# A nanobody against a methionine synthase-like protein

Our target is a cobalamin-dependent methionine synthase-like protein from Aminicella lysinilytica, possibly a single domain of it. The binding site combines the faces of several helices with the loops that border them. Every structure and outcome here was computed, so each verdict reflects a prediction about the interface and none comes from an experiment.

The target sequence: MKKKILRITEQELHRQAESIFIKACGFDLSKEKDRRMMATARAVWSQEYEGREFPAIIGSFGADTFADGIVDLGDGPISCNIFEGIPEDAVSEVYAFTLTAGEYSIDSDSDMMGYVYADIWGTSYVEAASEYVKSLIDSGIGSGLTLSPEFGPGYFGIPVENTRKLADILRADDIGIQVNDGGLLIPQKSCASIMFAFHDFQLDAPAACVTCQGAKGGCKFCNITKK

The starting binder, a nanobody of 124 residues: QVQLQESGGGLVQAGESLRLSCAASGGTSSIYSMGWFRQAPGKEREFVASILWIGTPIYAMDFVKGRFTISRDNSKNTLYLQMNSLKPEDTAVYYCAASTRRFITVFEYLYDYWGQGTQVTVSS

The predicted pose of the binder on its target:
């Protein structure tokens, strides 16, 4: 495993995180009501997120970590139906990464809307940081390679108990991330993800597949890798 | 897919209590939050309460928090709404909803799965 640890500044993420936040809230800033709500949300942002750093760990792995629809980075197998449709010889590299937006302090009992906005901001920064990390990975892969979508425990039918495998191999505890007994990352605004670098192969996944838990016997969308 | 079924609605007198239940089945491990909404006759559907899989519940207004309590039994994949000191203005169809978004929300359009609703009628 080749490993990189970085700390992304809030300033580097802010433009994208704010765009994600506005979309998540469904705000239309041409409307006065939504501008007022956004001003309240920006006050929450200033209190909880302004000036933060977002630590991330990136690991790169050879093609030999993927075989027979299974990813094994050193801590056991990780699989889902979509992996079964990936030609083994299409995989050039496997990447894994983990990152966190940290915790926020607003208590829902004292400020319900502040709590809601802080929670949405946290997710917005995790998504922005994930895009930042994907951009770094993309800039570092060889010419003619393409990156897969981001896969992870709880998504695309990957069981959440696989979270610990990713967290352990990346040493997520080095950036303050722990895994609870249910397979969830702590702090909650964290992620752990896998991506493939492909040659001569492209993987497009419908948005509905992101949250799919994988049905025994399959579903009509599980053939997306079959052409 | 996730299926949600409400129960526990009915006709009660003002001042009485009801407990609503919502049984979740199907691919429930993708759910990050569940909540209750209500729709009174001739009105828009409105947020009542929500709870994350891990986290503190939230309530629409202070008076709802003082009378209503949301809770969840993860072993039964069941969401509850305990409604005390019911008033005629609480008369509505109550809907259970679930979200796969990785954040808590009060906005109904961000909930992905919905139950059929259960009628609560509070007579004076």
């Amino acid at each position: 495993m080749k490993k990189k640890i970085l700390r992304i500044t809030e300033q580097e993420l802010h433009r994208q995180a704010e765009s994600i936040f506005i979309k998540a809230c469904g705000f239309d800033l041409s409307k006065e009501k939504d501008r007022r709500m956004m001003a309240t949300a920006r006050a929450v942002w200033s209190q909880e997120y302004e000036g933060r750093e977002f630590p991330a760990i990136i690991g790169s792995f050879g093609a030999d970590t993927f075989a027979d629809g299974i990813v094994d980075l050193g801590d056991g197998p990780i699989s889902c139906n979509i992996f079964e449709g990936i030609p083994e010889d299409a995989v050039s590299e496997v990447y894994a990464f983990t990152l966190t937006a940290g915790e926020y302090s607003i208590d829902s009992d004292s400020d319900m809307m502040g709590y809601v906005y802080a929670d949405i901001w946290g997710t917005s920064y995790v998504e922005a940081a994930s895009e930042y990390v994907k951009s770094l990975i993309d800039s570092g892969i060889g010419s003619g390679l393409t990156l897969s979508p981001e896969f992870g425990p709880g998504y695309f039918g990957i069981p959440v108990e696989n979270t610990r495998k990713l967290a352990d191999i990346l040493r997520a505890d080095d950036i303050g991330i722990q895994v609870n007994d249910g397979g969830l990352l702590i702090p909650q605004k964290s992620c752990a993800s896998i991506m493939f670098a492909f040659h001569d192969f492209q993987l497009d996944a419908p948005a509905a597949c992101v949250t799919c838990q994988g049905a025994k016997g399959g579903c009509k969308f599980c053939n997306i890798t079959k052409k | 897919q996730v299926q949600l079924q409400e129960s526990g609605g009915g006709l009660v007198q003002a001042g009485e209590s009801l407990r609503l239940s919502c049984a979740a089945s199907g691919g429930t491990s993708s759910i990050y939050s569940m909540g209750w909404f209500r729709q009174a006759p001739g009105k828009e559907r409105e947020f009542v309460a929500s709870i994350l899989w891990i986290g503190t519940p939230i309530y629409a207004m202070d008076f709802v928090k003082g009378r209503f309590t949301i809770s969840r039994d993860n072993s039964k994949n069941t969401l509850y709404l305990q409604m005390n000191s019911l008033k005629p203005e609480d008369t509505a169809v109550y809907y259970c909803a679930a979200s796969t978004r990785r954040f808590i929300t009060v906005f109904e359009y961000l909930y992905d799965y919905w139950g059929q609703g259960t009628q609560v009628t509070v007579s004076s």

Residues are numbered sequentially along each chain, with no antibody numbering scheme. In the starting model, the binder's CDR2 and CDR3 loops lay against the target's helical stretch from Met112 to Thr123, and CDR3 also reached the target's Ala24, Cys25 and Met37. A script chose the mutations, all in the binder. Each variant was built on the running best and compared with it.

## CDR3 and the target's helices

We began with Phe107Ile in CDR3, and this variant was predicted to bind far more weakly. The binder's Phe107 had rested against the target's Met37, and with isoleucine there the complex had no reliable pose. A methionine side chain fits well against the flat face of an aromatic ring. Isoleucine is also hydrophobic, but it is shorter and branched, and probably could not offer the same surface.

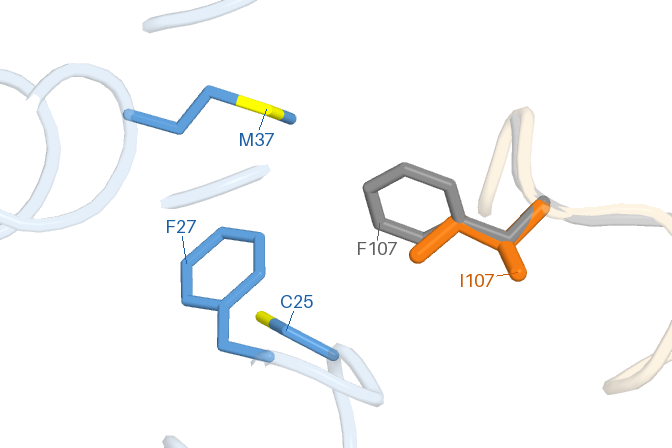
Phe107Ile laid onto the earlier pose near the target's Cys25, Phe27 and Met37, with the old side chain in gray, the new one in orange and target residues in blue. Dashes in these pictures mark polar contacts in a single prediction; the text follows the consensus of the predictions, so the two can differ.

With Phe103Thr, in the same loop, the modelled interface deteriorated sharply. The binder's ring had nestled among the target's Ala24, Asp119, Ile120 and Thr123, bridging separate helical stretches. The threonine variant could not be placed with confidence. A small, partly polar side chain would presumably leave much of that space unfilled.

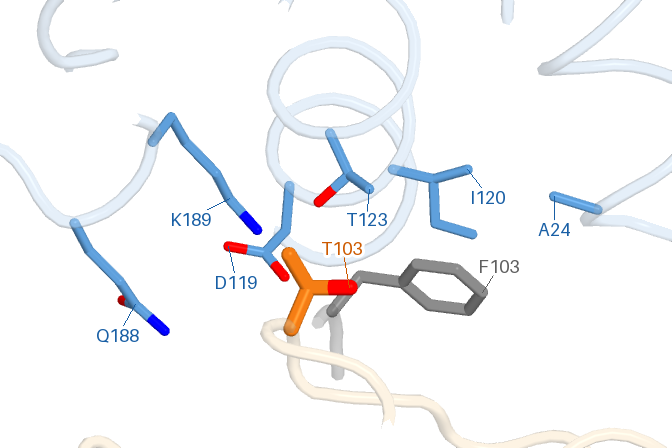
Phe103Thr laid onto the earlier pose, among the target's Ala24, Asp119, Ile120 and Thr123.

Next came Tyr59His in CDR2 with Arg102Lys in CDR3, a pair predicted to be strongly deleterious. The binder's Tyr59 had only grazed the target's Met112. Its Arg102 had hydrogen-bonded to the target's Tyr155 and lain against it, while forming backbone hydrogen bonds with Thr123 and Lys189. No convincing pose emerged for the variant. Lysine keeps the charge but lacks arginine's flat guanidinium group, which makes it a plausible cause, although the mutations were not tested apart. The starting design remained the running best.

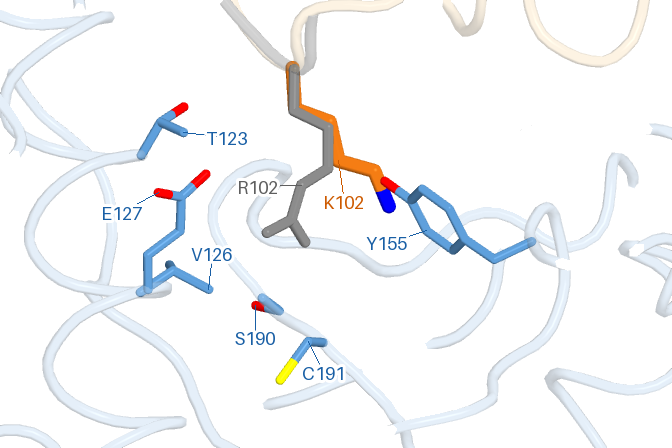
Arg102Lys laid onto the earlier pose, near the target's Thr123, Glu127 and Tyr155.

## CDR2 beside Asp119 and Gln188

The variant with Leu52Lys in CDR2 was predicted to bind more tightly. Leucine had made only glancing contact with the target's Tyr115 and Gln188. Lysine formed a salt bridge with the target's Asp119 and a hydrogen bond with Gln188. Notice that these partners are polar: a long side chain with a charged tip can engage them as leucine cannot, which likely explains the gain. This variant became the running best.

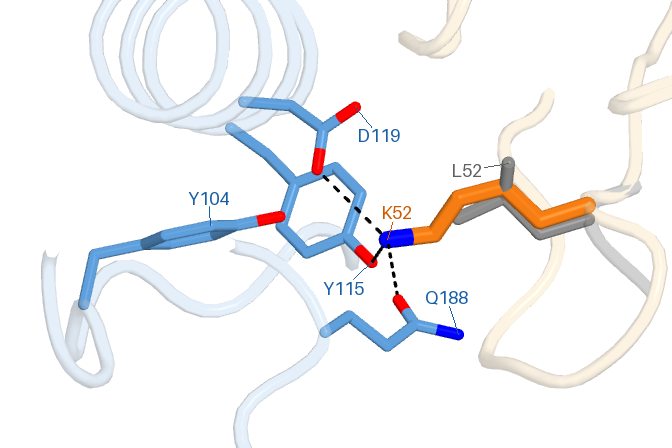
Leu52Lys with the target's Tyr104, Tyr115, Asp119 and Gln188.

Trp53Ser and Ile54Asp then arrived together in CDR2, and the modelled interface improved. In the running best, the binder's Trp53 had no persistent contact, while Ile54 leaned on the target's Leu184 and made a backbone hydrogen bond to Gln188. The new serine and aspartate merely brushed Gln188.

The added contacts appeared elsewhere. The binder's Tyr32 settled against the target's Gln188 and hydrogen-bonded to it, and the binder's Lys52 gained a hydrogen bond to the target's Tyr104. Smaller, polar side chains may have let their neighbours approach more closely, though we cannot credit either mutation alone. Both were carried forward with Lys52.

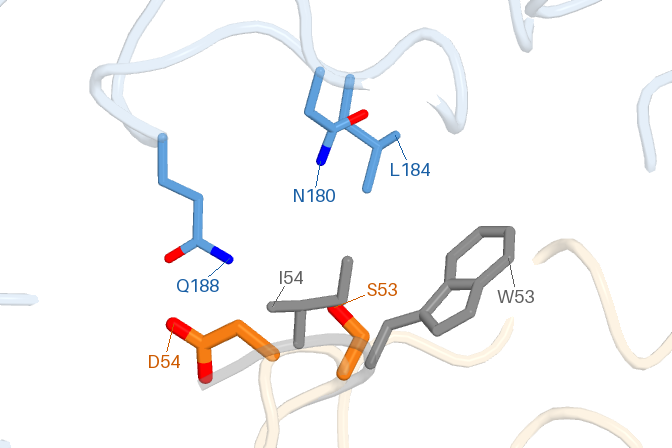
Trp53Ser and Ile54Asp near the target's Asn180, Leu184 and Gln188.

## The middle and base of CDR3

Val106Pro was predicted to be beneficial. The binder's valine had touched the target's Met112 and Met113, and proline kept those partners while adding Val116. Around it, the binder's Ile58 also reached Val116, and its Phe107 reached Met113. Proline is compact, nonpolar and restricts the backbone, so it may have held the loop in a shape suited to this hydrophobic patch. It joined the running best.

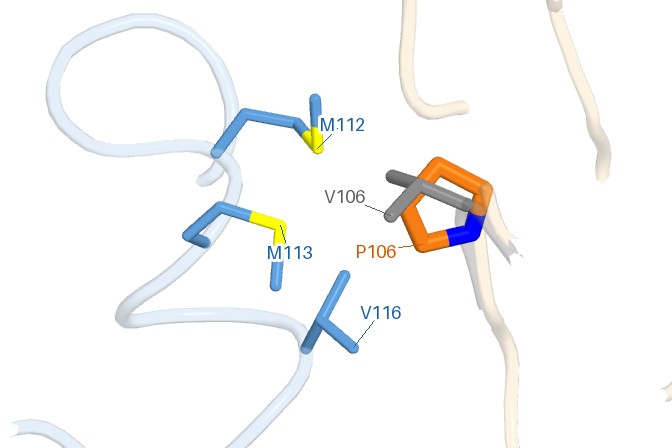
Val106Pro against the target's Met112, Met113 and Val116.

With Phe103Ile, the nanobody was predicted to bind more weakly. Of the ring's partners on the target, Ala24, Asp119 and Ile120, isoleucine retained only Ile120. Neighbouring contacts rearranged too: the binder's Arg102 stopped lying against the target's Tyr155 and picked up Thr123 and the backbone of Ser190. Taken with the threonine variant, this suggests that position 103 needs the reach and breadth of the ring, and that hydrophobicity alone is insufficient.

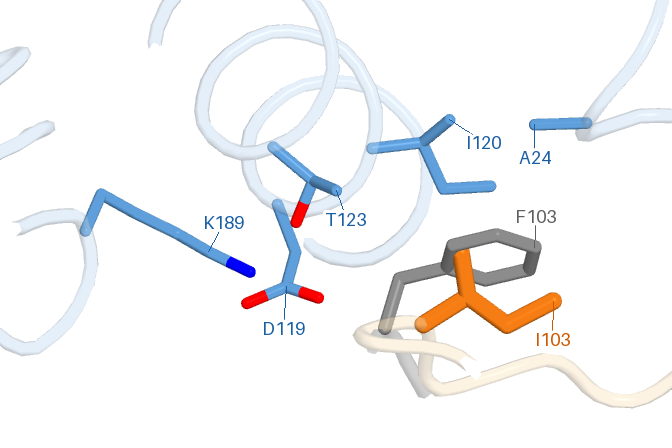
Phe103Ile among the target's Ala24, Asp119, Ile120 and Thr123.

At the base of CDR3, Tyr113Ser caused the modelled interface to deteriorate. Neither the binder's tyrosine nor the serine had a lasting contact with the target. The one difference was a new hydrogen bond from the binder's Tyr32 to the target's Asp119, so the contacts do not explain this result.

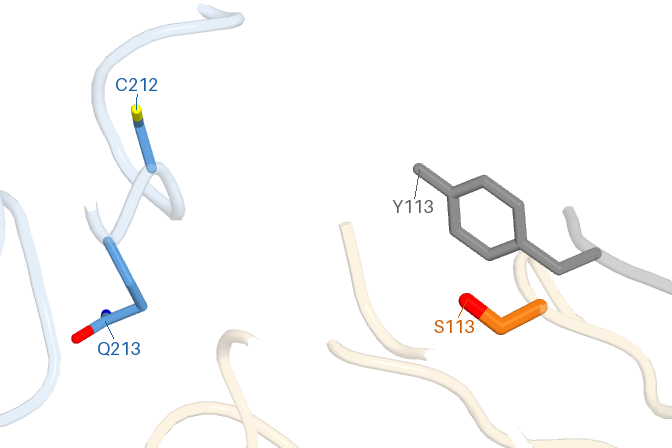
Tyr113Ser, shown with the target's Cys212 and Gln213.

Tyr113Gly was likewise predicted to be deleterious. Glycine made no steady contact either, but this time the pose shifted. The binder's Tyr32 traded its hydrogen bond with the target's Gln188 for one with Asp119. The binder's Ile58 came away from Val116, and its Arg102 lost the hydrogen bond to Tyr155. One reading of both variants is that the tyrosine supports the loop from within the nanobody. It stayed in the running best.

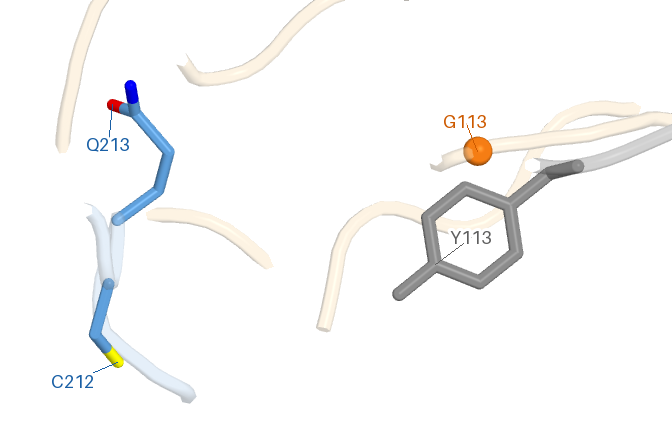
Tyr113Gly, shown with the target's Cys212 and Gln213.

## CDR1 and the target's polar loop

Tyr32Phe, in CDR1, was predicted to be about neutral. The binder's tyrosine had hydrogen-bonded to the target's Gln188 and Lys189. Phenylalanine, lacking the hydroxyl, lost those bonds but still lay against Gln188. The binder's Lys52 also came near the like charge of Lys189, and its Arg102 no longer rested on Tyr155. That all this mattered so little suggests the hydroxyl was dispensable, perhaps because water can satisfy the same polar groups. The running best kept its tyrosine.

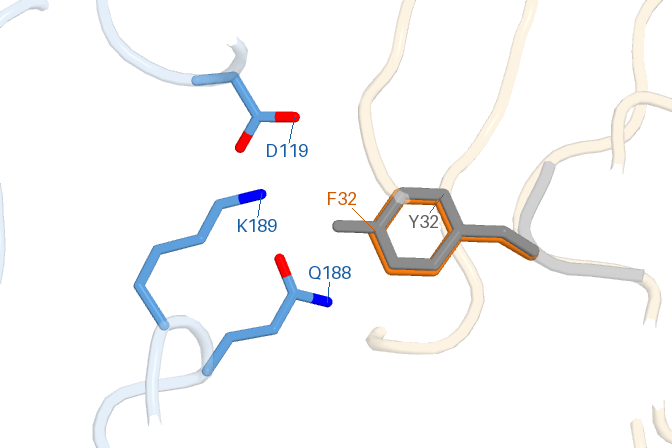
Tyr32Phe beside the target's Asp119, Gln188 and Lys189.

## Around the Met112 helix and the rim of the site

When Tyr59Asn in CDR2 was combined with Ile104Leu in CDR3, predicted binding became much weaker. The binder's Tyr59 had been at the fringe of the target's Met112, whereas its Ile104 had sat against Tyr115 and Asp119, with a backbone hydrogen bond to the latter. The variant yielded no dependable pose. Moving the branch point of the side chain might have disturbed that fit. However, both variants that replaced Tyr59 fared very poorly in the models, so a structural role for the tyrosine is also possible.

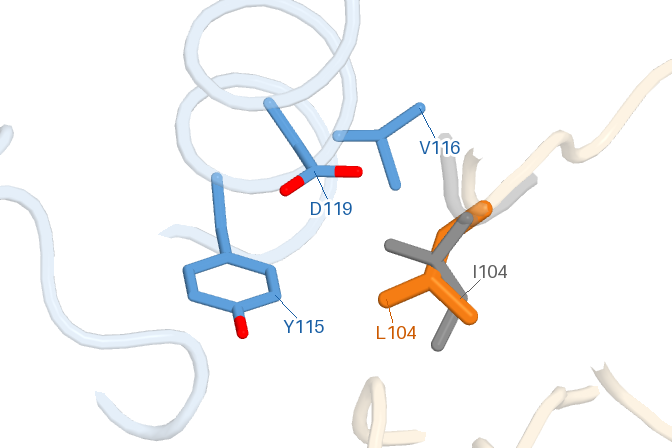
Ile104Leu laid beside the target's Tyr115, Val116 and Asp119.

Ile58Leu in CDR2, together with Tyr109Arg in CDR3, was predicted to be deleterious. Leucine still met the target's Met112, Tyr115 and Val116, and arginine preserved the tyrosine's hydrogen bond to the backbone of Cys25. The losses fell on other binder residues: Thr56 left the target's Tyr115, Pro57 lost its backbone hydrogen bond to Ser108, and Pro106 left Met113. The loops seem to have seated less well, but this variant alone could not tell us which mutation was responsible.

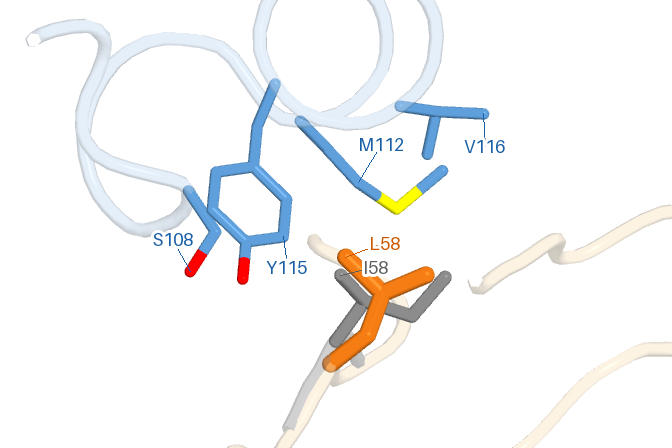
Ile58Leu with the target's Ser108, Met112, Tyr115 and Val116.

The modelled interface deteriorated with Pro106Phe in CDR3. Phenylalanine touched the same target residues as proline, Met112, Met113 and Val116, yet the binder's Phe107 lost Met113 and its Asp54 lost Gln188. Since proline had also outperformed valine, the position probably favours a compact, constrained residue, and extra bulk found no new partner.

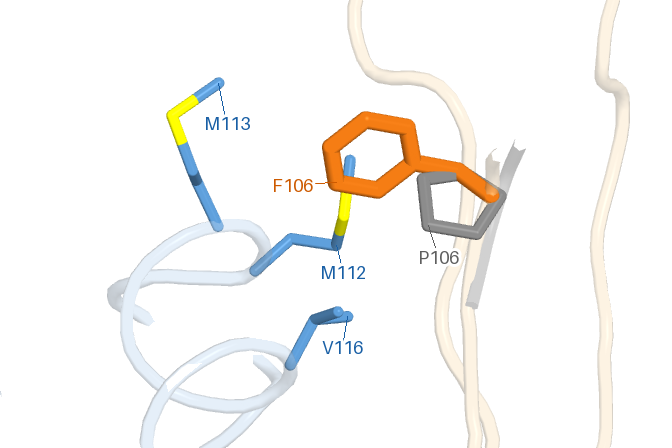
Pro106Phe against the target's Met112, Met113 and Val116.

The Ile58Phe variant was predicted to bind far more weakly. The binder's isoleucine had fitted against the target's Met112, Tyr115 and Val116, and with phenylalanine the nanobody's placement became uncertain. A larger, rigid ring may simply have been too much for the space between CDR2 and the helix.

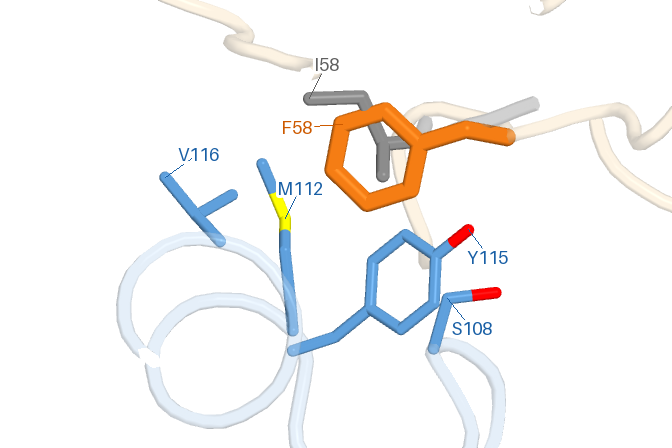
Ile58Phe near the target's Ser108, Met112, Tyr115 and Val116.

Asp112Asn, near the base of CDR3, weakened predicted binding. The binder's aspartate had no stable contact with the target. Asparagine gained one with the target's Gln213, and the binder's Tyr32 gained a hydrogen bond to Asp119. Added contacts do not account for a poorer result, though the lost negative charge may have mattered to the loop's own shape.

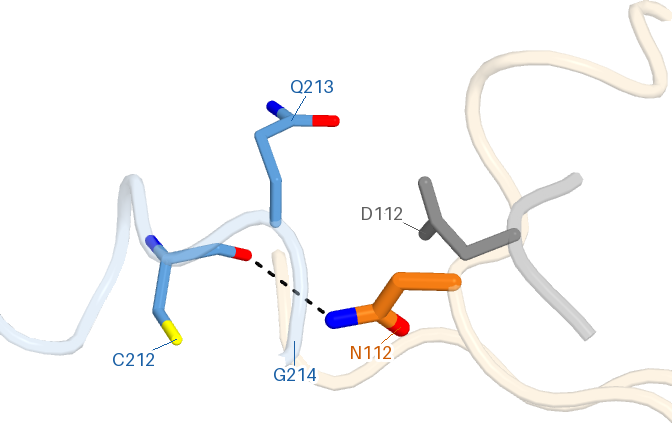
Asp112Asn near the target's Cys212, Gln213 and Gly214.

Ile58Leu on its own was predicted to be deleterious. Leucine again kept the target's Met112, Tyr115 and Val116, and again the binder's Thr56 lost Tyr115 and its Pro106 lost Met113. A new hydrogen bond from the binder's Asp54 to Gln188 and packing of its Tyr109 against Cys25 did not compensate. Leucine was therefore enough to produce a decline without Tyr109Arg. With the phenylalanine result, this points to isoleucine's particular shape as the likely requirement.

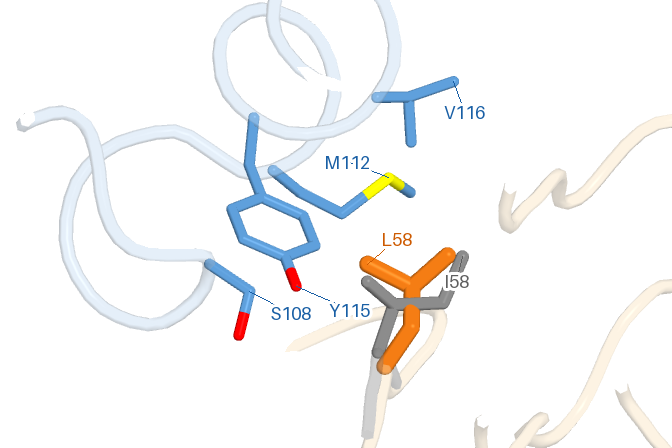
Ile58Leu alone, with the target's Ser108, Met112, Tyr115 and Val116.

## The interface as a whole

The best design overall carried Leu52Lys, Trp53Ser, Ile54Asp and Val106Pro. It was predicted to bind far more tightly than the starting nanobody, with a confidently modelled interface.

Its sequence: QVQLQESGGGLVQAGESLRLSCAASGGTSSIYSMGWFRQAPGKEREFVASIKSDGTPIYAMDFVKGRFTISRDNSKNTLYLQMNSLKPEDTAVYYCAASTRRFITPFEYLYDYWGQGTQVTVSS

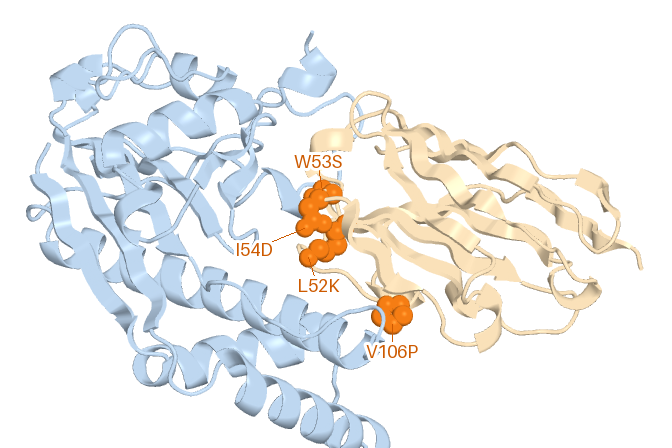
The final complex, with the target in pale blue, the binder in pale orange and the side chains that differ from the start as orange spheres.

So what does this target want? On its hydrophobic surface, the predictions favour closely matched shapes. The binder's Ile58 and a compact proline at 106 cover the patch around the target's Met112 and Val116. Aromatic rings suit binder position 103, between the target's Ala24 and Ile120, and position 107, against Met37 and Met113.

On the polar side, they favour a lysine at binder position 52, which pairs with the target's Asp119 and hydrogen-bonds to Tyr104, Tyr115 and Gln188. Small polar residues at 53 and 54 helped as a pair, and either tyrosine or phenylalanine served at 32. The binder's Arg102, Ile104 and Tyr59 are best retained, although each was changed only alongside another mutation.

The predictions argue against shrinking the rings at binder positions 103 and 107, adding bulk at 58 or 106, and treating leucine as a stand-in for Ile58. They also counsel leaving the binder's Asp112 and Tyr113 in place, since replacing either weakened predicted binding even though neither steadily touched the target.